# Mutating a nanobody against a Nocardioides helix-turn-helix protein

The target was a helix-turn-helix protein from Nocardioides, possibly a single domain of it: MDKADHGKRLKAAMASHGVSNEALADAIDVGKKTVYNWRAGHTMPSESDRAKLRDLLGAYDYAGDPVEAAVYRSELSEDRQHVVVGFYLRQLREQRAEEAS

Starting nanobody, numbered sequentially along the chain: QVQLQESGGGLVQPGGSLRLSCAASGSSIRDYSVGWYRQPPGKQREWVATISSSGNTYYADSVKGRFAISRDNAKNTVYLQMNDLKPEDTAVYYCNAPLNFDHSWGQGTQVTVSS

This is the structural model for those sequences.
Amino acid sequence: MDKADHGKRLKAAMASHGVSNEALADAIDVGKKTVYNWRAGHTMPSESDRAKLRDLLGAYDYAGDPVEAAVYRSELSEDRQHVVVGFYLRQLREQRAEEAS
Amino acid sequence: QVQLQESGGGLVQPGGSLRLSCAASGSSIRDYSVGWYRQPPGKQREWVATISSSGNTYYADSVKGRFAISRDNAKNTVYLQMNDLKPEDTAVYYCNAPLNFDHSWGQGTQVTVSS
């Protein structure tokens, strides 16, 4: 997963959970510019920061999933990409929960 | 599927305390992060606090030191202990799992802080 795809997934997860840039920066103790750069796809978070992001936002950073990659490469607008990916990830989580029980 | 039900809201004076409950049914929340969110009158919903499956806690700056989130996996419930309440904490409070991307929100529980 490259920086641009990660940035799009981070934006989607933040929007889905109602987490602003300032709130995220404060919650995980990083600079506001750091969050901006992750969202813009300019940099990647460290593994330790990524663990905190997963705590707050769930497994937003599914690497290598072909459905997510296809949606992010699609002609859909960014807002619509986020809706489709969000629905897909929810379906996966529900299926896994059913298989675990 | 997981169903979340908020409770514990009410009317309280400034400086008072309330404990909100987020009871889950249908599935265990043991492996999920659970968050509290609030919608003040006339404003957008905002994030308040999150507790991860491993017990890590995260708080919005506006509530740090006053609110405490906790979980009881045996009761399939997450709690938000709210202390030193202020009028600006007045809102409808919601709980939700971070991976619920369909944006399905419950009815919430009203918290009103007024003298």
């Amino acid at each position: 997963m490259d920086k641009a795809d990660h940035g799009k997934r981070l934006k989607a997860a933040m929007a889905s959970h109602g987490v602003s840039n300032e709130a995220l920066a404060d919650a995980i103790d990083v600079g506001k510019k750091t969050v901006y750069n992750w969202r813009a796809g300019h940099t990647m978070p460290s593994e330790s920061d990524r663990a905190k992001l997963r705590d707050l936002l769930g497994a937003y950073d599914y690497a290598g999933d072909p459905v997510e990659a296809a949606v992010y490469r699609s002609e859909l607008s960014e807002d619509r990409q986020h809706v489709v990916v969000g629905f897909y990830l929810r379906q996966l989580r529900e299926q896994r929960a059913e298989e675990a029980s | 599927q997981v169903q979340l039900q908020e409770s514990g809201g009410g009317l309280v004076q400034p400086g008072g305390s309330l404990r909100l409950s987020c009871a889950a049914s249908g599935s265990s929340i043991r492996d999920y992060s659970v968050g509290w969110y609030r919608q003040p009158p006339g404003k957008q919903r905002e994030w308040v606090a999150t507790i991860s499956s491993s017990g890590n806690t995260y708080y919005a700056d506006s509530v740090k030191g006053r609110f405490a989130i906790s979980r009881d996996n045996a009761k399939n419930t997450v709690y938000l202990q709210m202390n030193d309440l202020k009028p600006e904490d007045t809102a409808v409070y919601y709980c939700n799992a971070p991976l619920n991307f369909d944006h399905s929100w419950g009815q919430g529980t009203q918290v009103t802080v007024s003298s």

All structures and binding effects described here come from prediction rather than measurement.

## Step 1: S33N

The binder's S33, in CDR1, hydrogen-bonded to the backbone of target D55. S33N was predicted to be tolerated, ranking about level with the starting design, which remained the incumbent. In a shifted pose, asparagine bonded to the backbones of both D55 and L56. Binder W47, however, lost its backbone bond to target G18 and its packing on L56, so gains and losses may have cancelled.

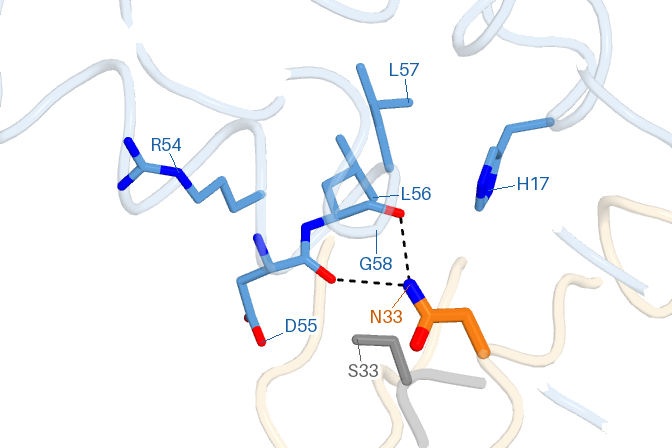
S33N near target H17, D55 and L56, with the old side chain gray, the new one orange and target residues blue. Only one of the repeated predictions is pictured each time, with dashes for its possible hydrogen bonds; the discussion ignores those that don't recur across predictions.

## Step 2: Y58F

Y58, in the binder's CDR2, packed against target I28, K52, D55 and L56 and hydrogen-bonded to D55. Y58F ranked lower than the incumbent and could not be placed confidently on the target. Phenylalanine keeps the ring but lacks the hydroxyl, suggesting that the bond to D55 mattered.

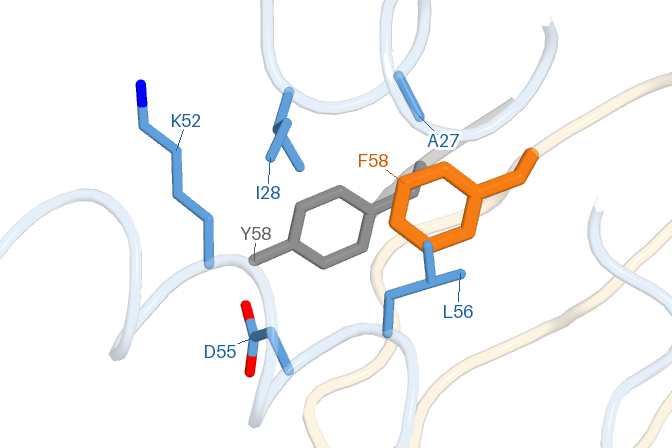
Y58F beside target I28, K52, D55 and L56.

## Step 3: S33T

S33T replaced the binder serine that bonded to the target's D55 backbone. The variant was predicted to bind worse, and its pose was uncertain. Threonine retains a hydroxyl, but its branching methyl group may hinder a close approach to the backbone.

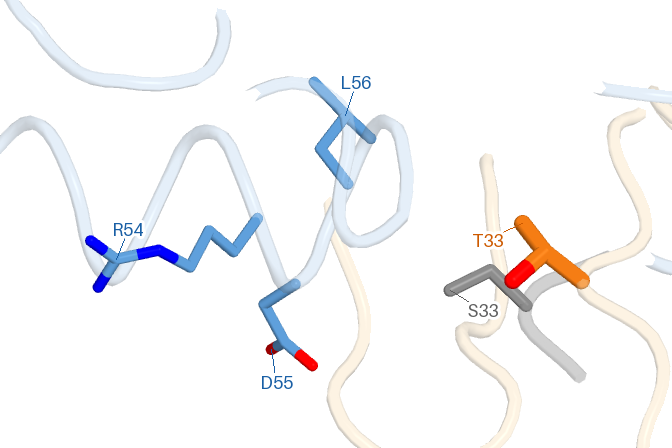
S33T next to target R54, D55 and L56.

## Step 4: F101I

In CDR3, the binder's F101 rested against target G86 and L89. F101I was predicted to leave binding about unchanged and was not kept. Isoleucine only grazed target S16 and G86, and binder P98 lost its packing on L56. The aromatic contact apparently contributed little.

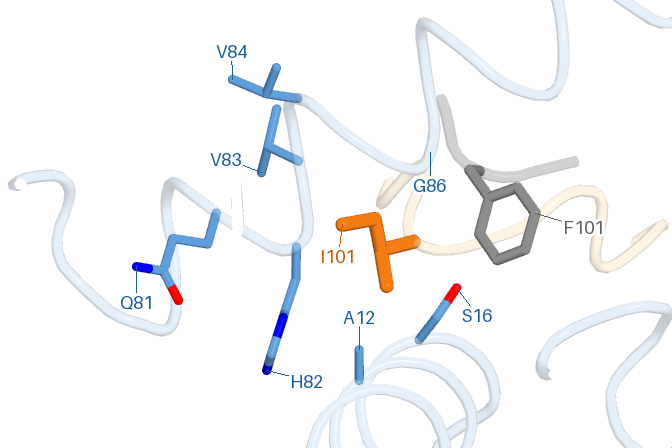
F101I with target residues including S16 and G86.

## Step 5: S33T+L99M

This pair changed binder S33, bonded to the target's D55 backbone, and CDR3 residue L99, which lay against target R93. It was a poorer predicted binder than the incumbent, with no reliable pose. S33T had already ranked lower alone, so it could explain the result without any harm from methionine.

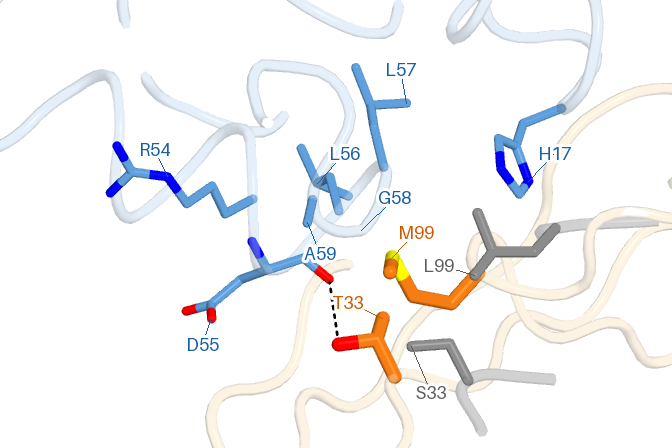
S33T+L99M with target H17 and the stretch from R54 to A59.

## Step 6: Y59R

The binder's CDR2 residue Y59 only brushed target A27. Y59R was predicted to be damaging and left the binding arrangement uncertain. So marginal a contact does not explain the loss, though the tyrosine may have supported the nanobody's own structure.

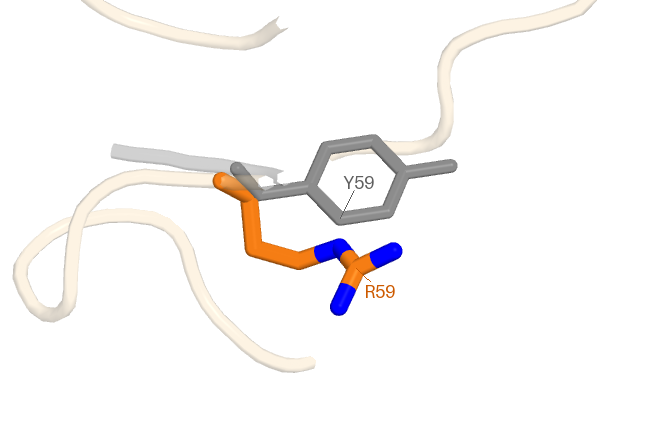
Y59R, with no target residue near enough to be drawn.

## Step 7: P98F

P98, in the binder's CDR3, packed on target H17, L56 and L57, and its backbone hydrogen-bonded to H17. P98F was predicted to bind more tightly and became the incumbent. Phenylalanine lay against H17, L57 and G58. Binder Y37 gained a bond to the H17 backbone, while W47 lost its bond to G18. The larger ring plausibly covered this partly hydrophobic patch better, although removing proline also frees the loop's backbone.

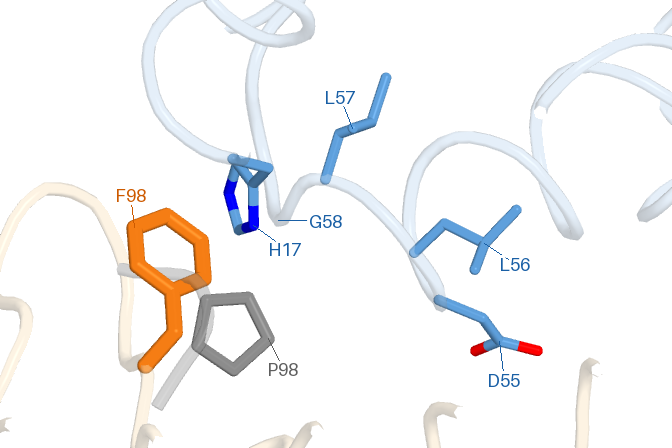
P98F among target H17, L56, L57 and G58.

## Step 8: S33R+S52R

Both binder serines met target D55, with S33 bonding to its backbone and S52, in CDR2, packing against it. S33R+S52R ranked far lower than the incumbent and produced no dependable complex. Arginine can pair with aspartate, but two long side chains may have overcrowded the site. Their separate effects remained unknown.

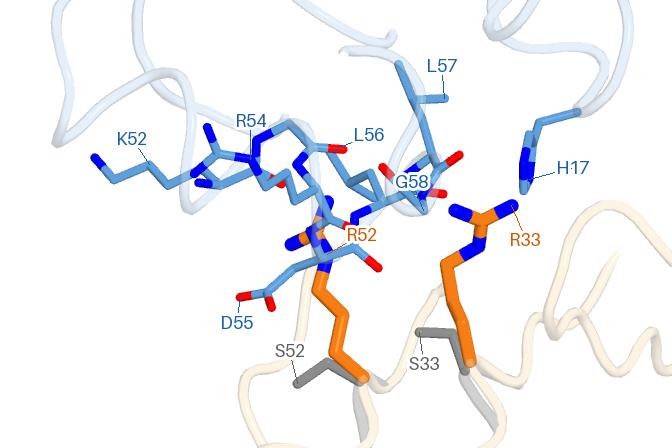
S33R+S52R laid onto the earlier design's pose, around target R54, D55 and L56.

## Step 9: D102V

In the incumbent, the binder's CDR3 residue D102 packed against target R93 and formed a salt bridge with it. D102V was predicted to be advantageous and was carried forward alongside P98F. Valine made no consistent target contact, but binder F101 now packed on target Y62, and binder H103 bonded to the backbone of target S16. The benefit may have been indirect, with CDR3 settling differently once the salt bridge was gone.

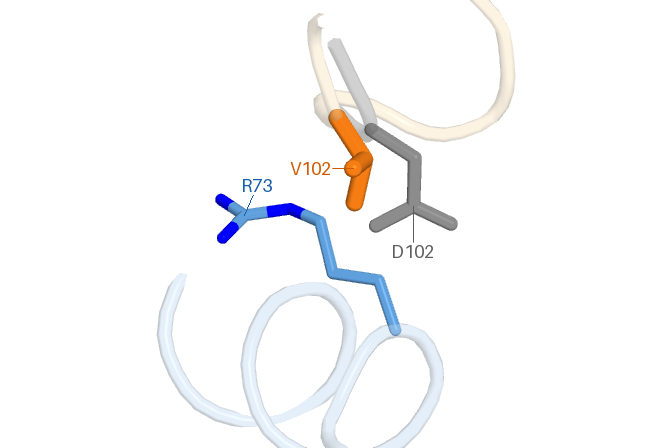
D102V near target R73, with the old binder laid onto the new pose.

## Step 10: S33D+Y59R

Binder S33 still bonded to the target's D55 backbone, and Y59 hardly reached target A27. S33D+Y59R was predicted to bind far worse, and no trustworthy pose emerged. Y59R had been unfavorable alone. Aspartate may have added to the damage, since it normally cannot donate a side-chain hydrogen bond and would put negative charge beside D55.

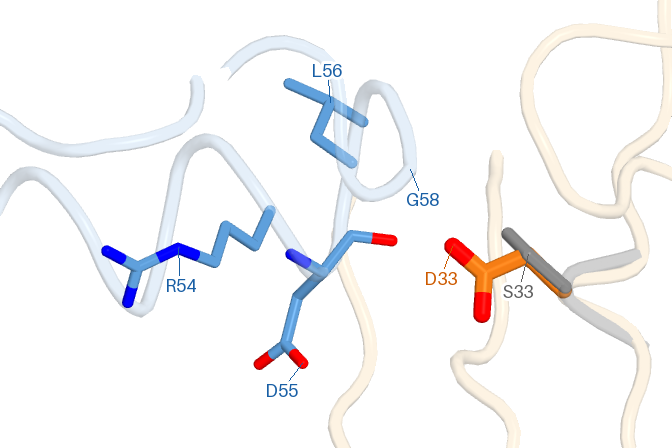
S33D, from S33D+Y59R, laid onto the earlier design's pose near target R54, D55 and L56.

## Step 11: Y58F+F98L

The binder's Y58 bonded to target D55 and packed on A27, I28, K52, D55 and L56, while F98 covered target H17 and G58. Y58F+F98L was a much poorer predicted binder, with an unresolved placement. Losing the hydroxyl probably hurt as in step 2, but any additional cost of the smaller leucine could not be isolated.

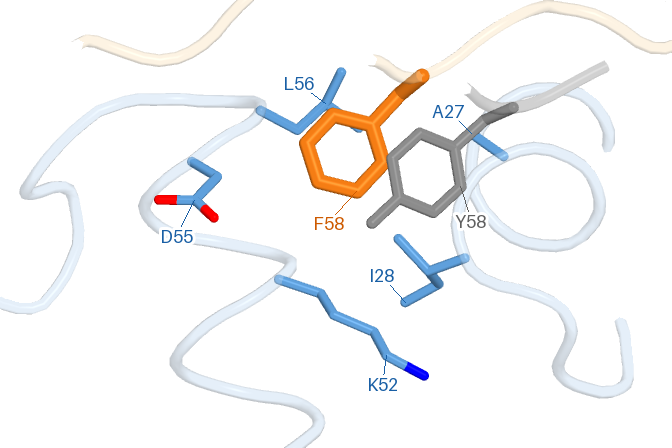
Y58F, from Y58F+F98L, beside target A27, I28, K52, D55 and L56.

## Step 12: N56Y+F101Y

N56, in the binder's CDR2, hydrogen-bonded to target D55, and F101 leaned on target Y62 and R73. N56Y+F101Y was predicted to be severely damaging, and the model of the complex was unreliable. A bulky ring at 56 could have disrupted the bonding around D55, though F101Y may have shared responsibility.

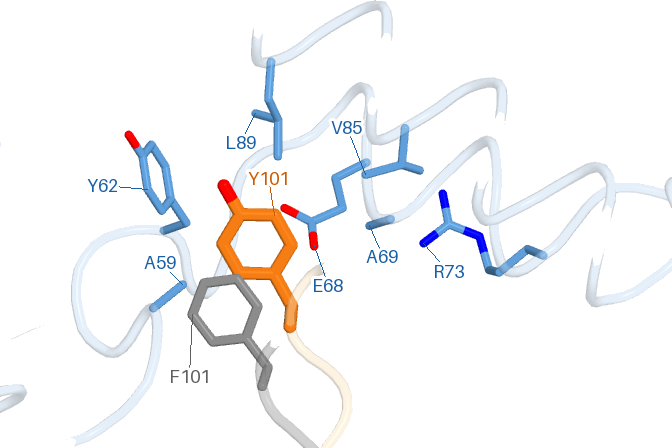
F101Y, from N56Y+F101Y, with target residues including Y62 and R73.

## Step 13: Y32R+S33N

In the binder's CDR1, Y32 had no lasting contact with the target, while S33 bonded to the D55 backbone. Y32R+S33N ranked higher and became the incumbent, retaining P98F and D102V. N33 bonded to the backbones of target D55 and L56, and binder S52 gained a bond to D55, although some packing was lost. R32 also made no stable contact. Because S33N alone had been neutral in the starting design, the gain could reflect the arginine, the altered CDR3 or their combination with asparagine.

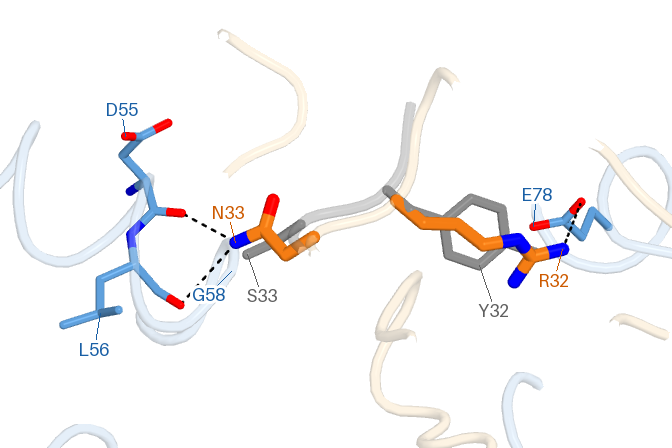
Y32R+S33N with target D55, L56, G58 and E78.

## Step 14: L99Y+H103D

The binder's L99 now lacked a persistent target contact, whereas H103, also in CDR3, bonded to the side chain and backbone of target S16 and packed on H17. L99Y+H103D was predicted to bind much more weakly. In a shifted pose, Y99 lay against target G58 and Q81, but D103 made no regular contact, and N33 lost its bond to L56. Giving up histidine's contacts was a plausible cause, though neither mutation was tested alone.

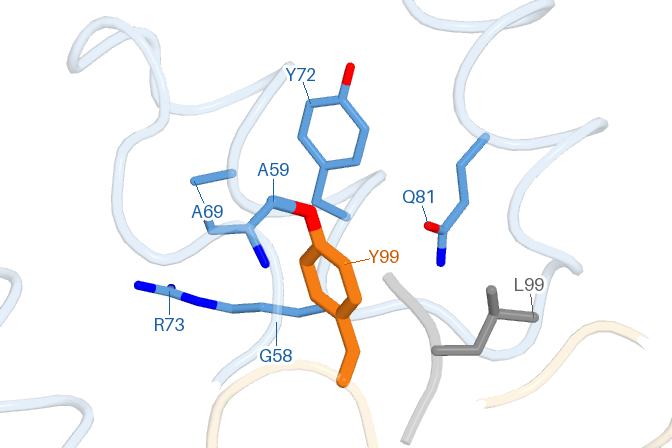
L99Y, from L99Y+H103D, near target G58, A59 and Q81, with the old binder laid onto the new pose.

## Step 15: N33L+Y59V

Binder N33 bonded to the backbones of target D55 and L56, while Y59 just skimmed target A27. N33L+Y59V ranked far below the incumbent. Leucine packed on L56 without either hydrogen bond, valine had no consistent contact, and binder K64 lost a bond to the backbone of target D26. Hydrophobic packing seemed a poor substitute for the polar contacts at 33, but replacing Y59 had also been costly before.

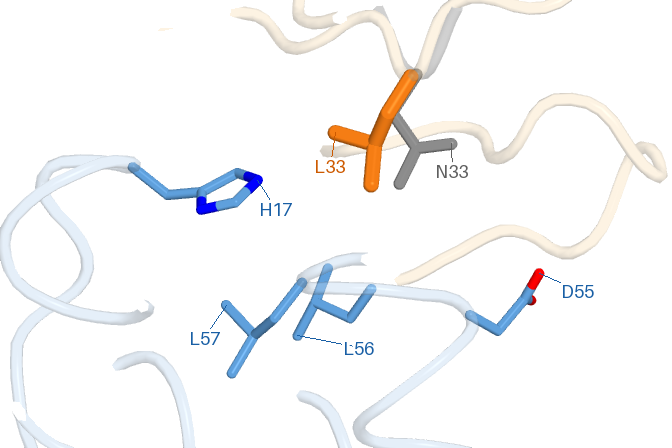
N33L, from N33L+Y59V, near target H17, D55 and L56, with the old binder laid onto the new pose.

## Step 16: N100V+F101D

In the binder's CDR3, N100 made no sustained target contact, and F101 by now only grazed target A59. N100V+F101D was predicted to bind better and took over as the incumbent. The pose shifted, with V100 packing on A59 and D101 hydrogen-bonding to target S16 and H17. N33 traded its L56 backbone bond for one to R54, and W47 regained its bond to G18. Two underused positions had apparently found suitable partners, one nonpolar and one polar, though the credit could not be divided.

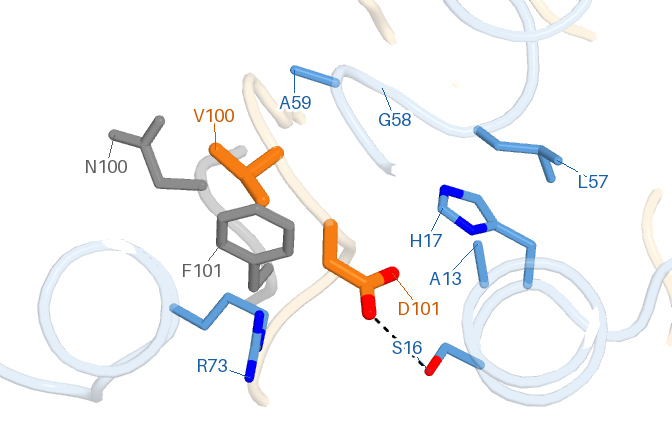
N100V+F101D with target residues including S16, H17 and A59.

## Step 17: V100G

V100G removed the binder side chain that packed on target A59. The variant was predicted to bind far more weakly and was discarded. As the pose moved, glycine scarcely touched G58 and A59, binder L99 lost its backbone bond to A59, and D101 lost its bond to S16. Valine probably both supplied packing and steadied the loop for its neighbors.

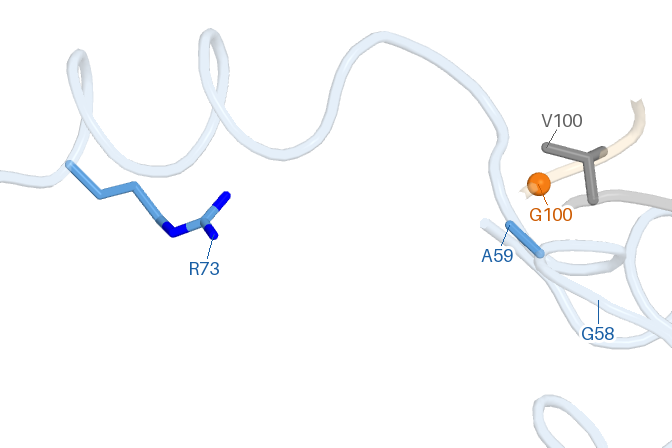
V100G near target G58, A59 and R73.

## The resulting design

The best design came from step 16 and carried Y32R+S33N+P98F+N100V+F101D+D102V. It ranked far higher than the starting nanobody, and its interface was predicted with confidence.

Final sequence: QVQLQESGGGLVQPGGSLRLSCAASGSSIRDRNVGWYRQPPGKQREWVATISSSGNTYYADSVKGRFAISRDNAKNTVYLQMNDLKPEDTAVYYCNAFLVDVHSWGQGTQVTVSS

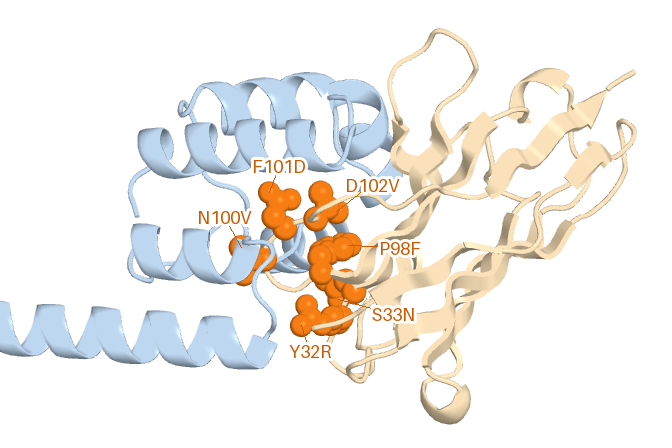
The whole final complex, with the target pale blue, the binder pale orange and side chains differing from the start as orange spheres.

## What this target wants from a binder

The predictions favored compact polar side chains around the helix end containing target D55. Binder N33 bonded to the R54 and D55 backbones, S52 packed on D55, and N56 and Y58 hydrogen-bonded to it. Y58 appeared to need its hydroxyl as well as a ring packed on I28, K52 and L56. Nearby, binder W47 and T50 covered L56, with W47 also reaching V19 and A27, although these two positions were never varied.

In CDR3, the predictions favored an aromatic residue at 98 over target H17 and L56 to G58, and valine at 100 against A59, beside the backbone bond from L99. The preferred design also set D101 in hydrogen-bonding reach of target S16 and H17, with V102 packed on the same pair. The starting contacts with target G86 to R93 appeared dispensable.

The predictions argued against threonine at binder position 33, phenylalanine at 58, arginine at 59 and glycine at 100. Bulky or charged replacements around target D55, and L99Y+H103D, also fared badly, but that evidence came only from paired mutations.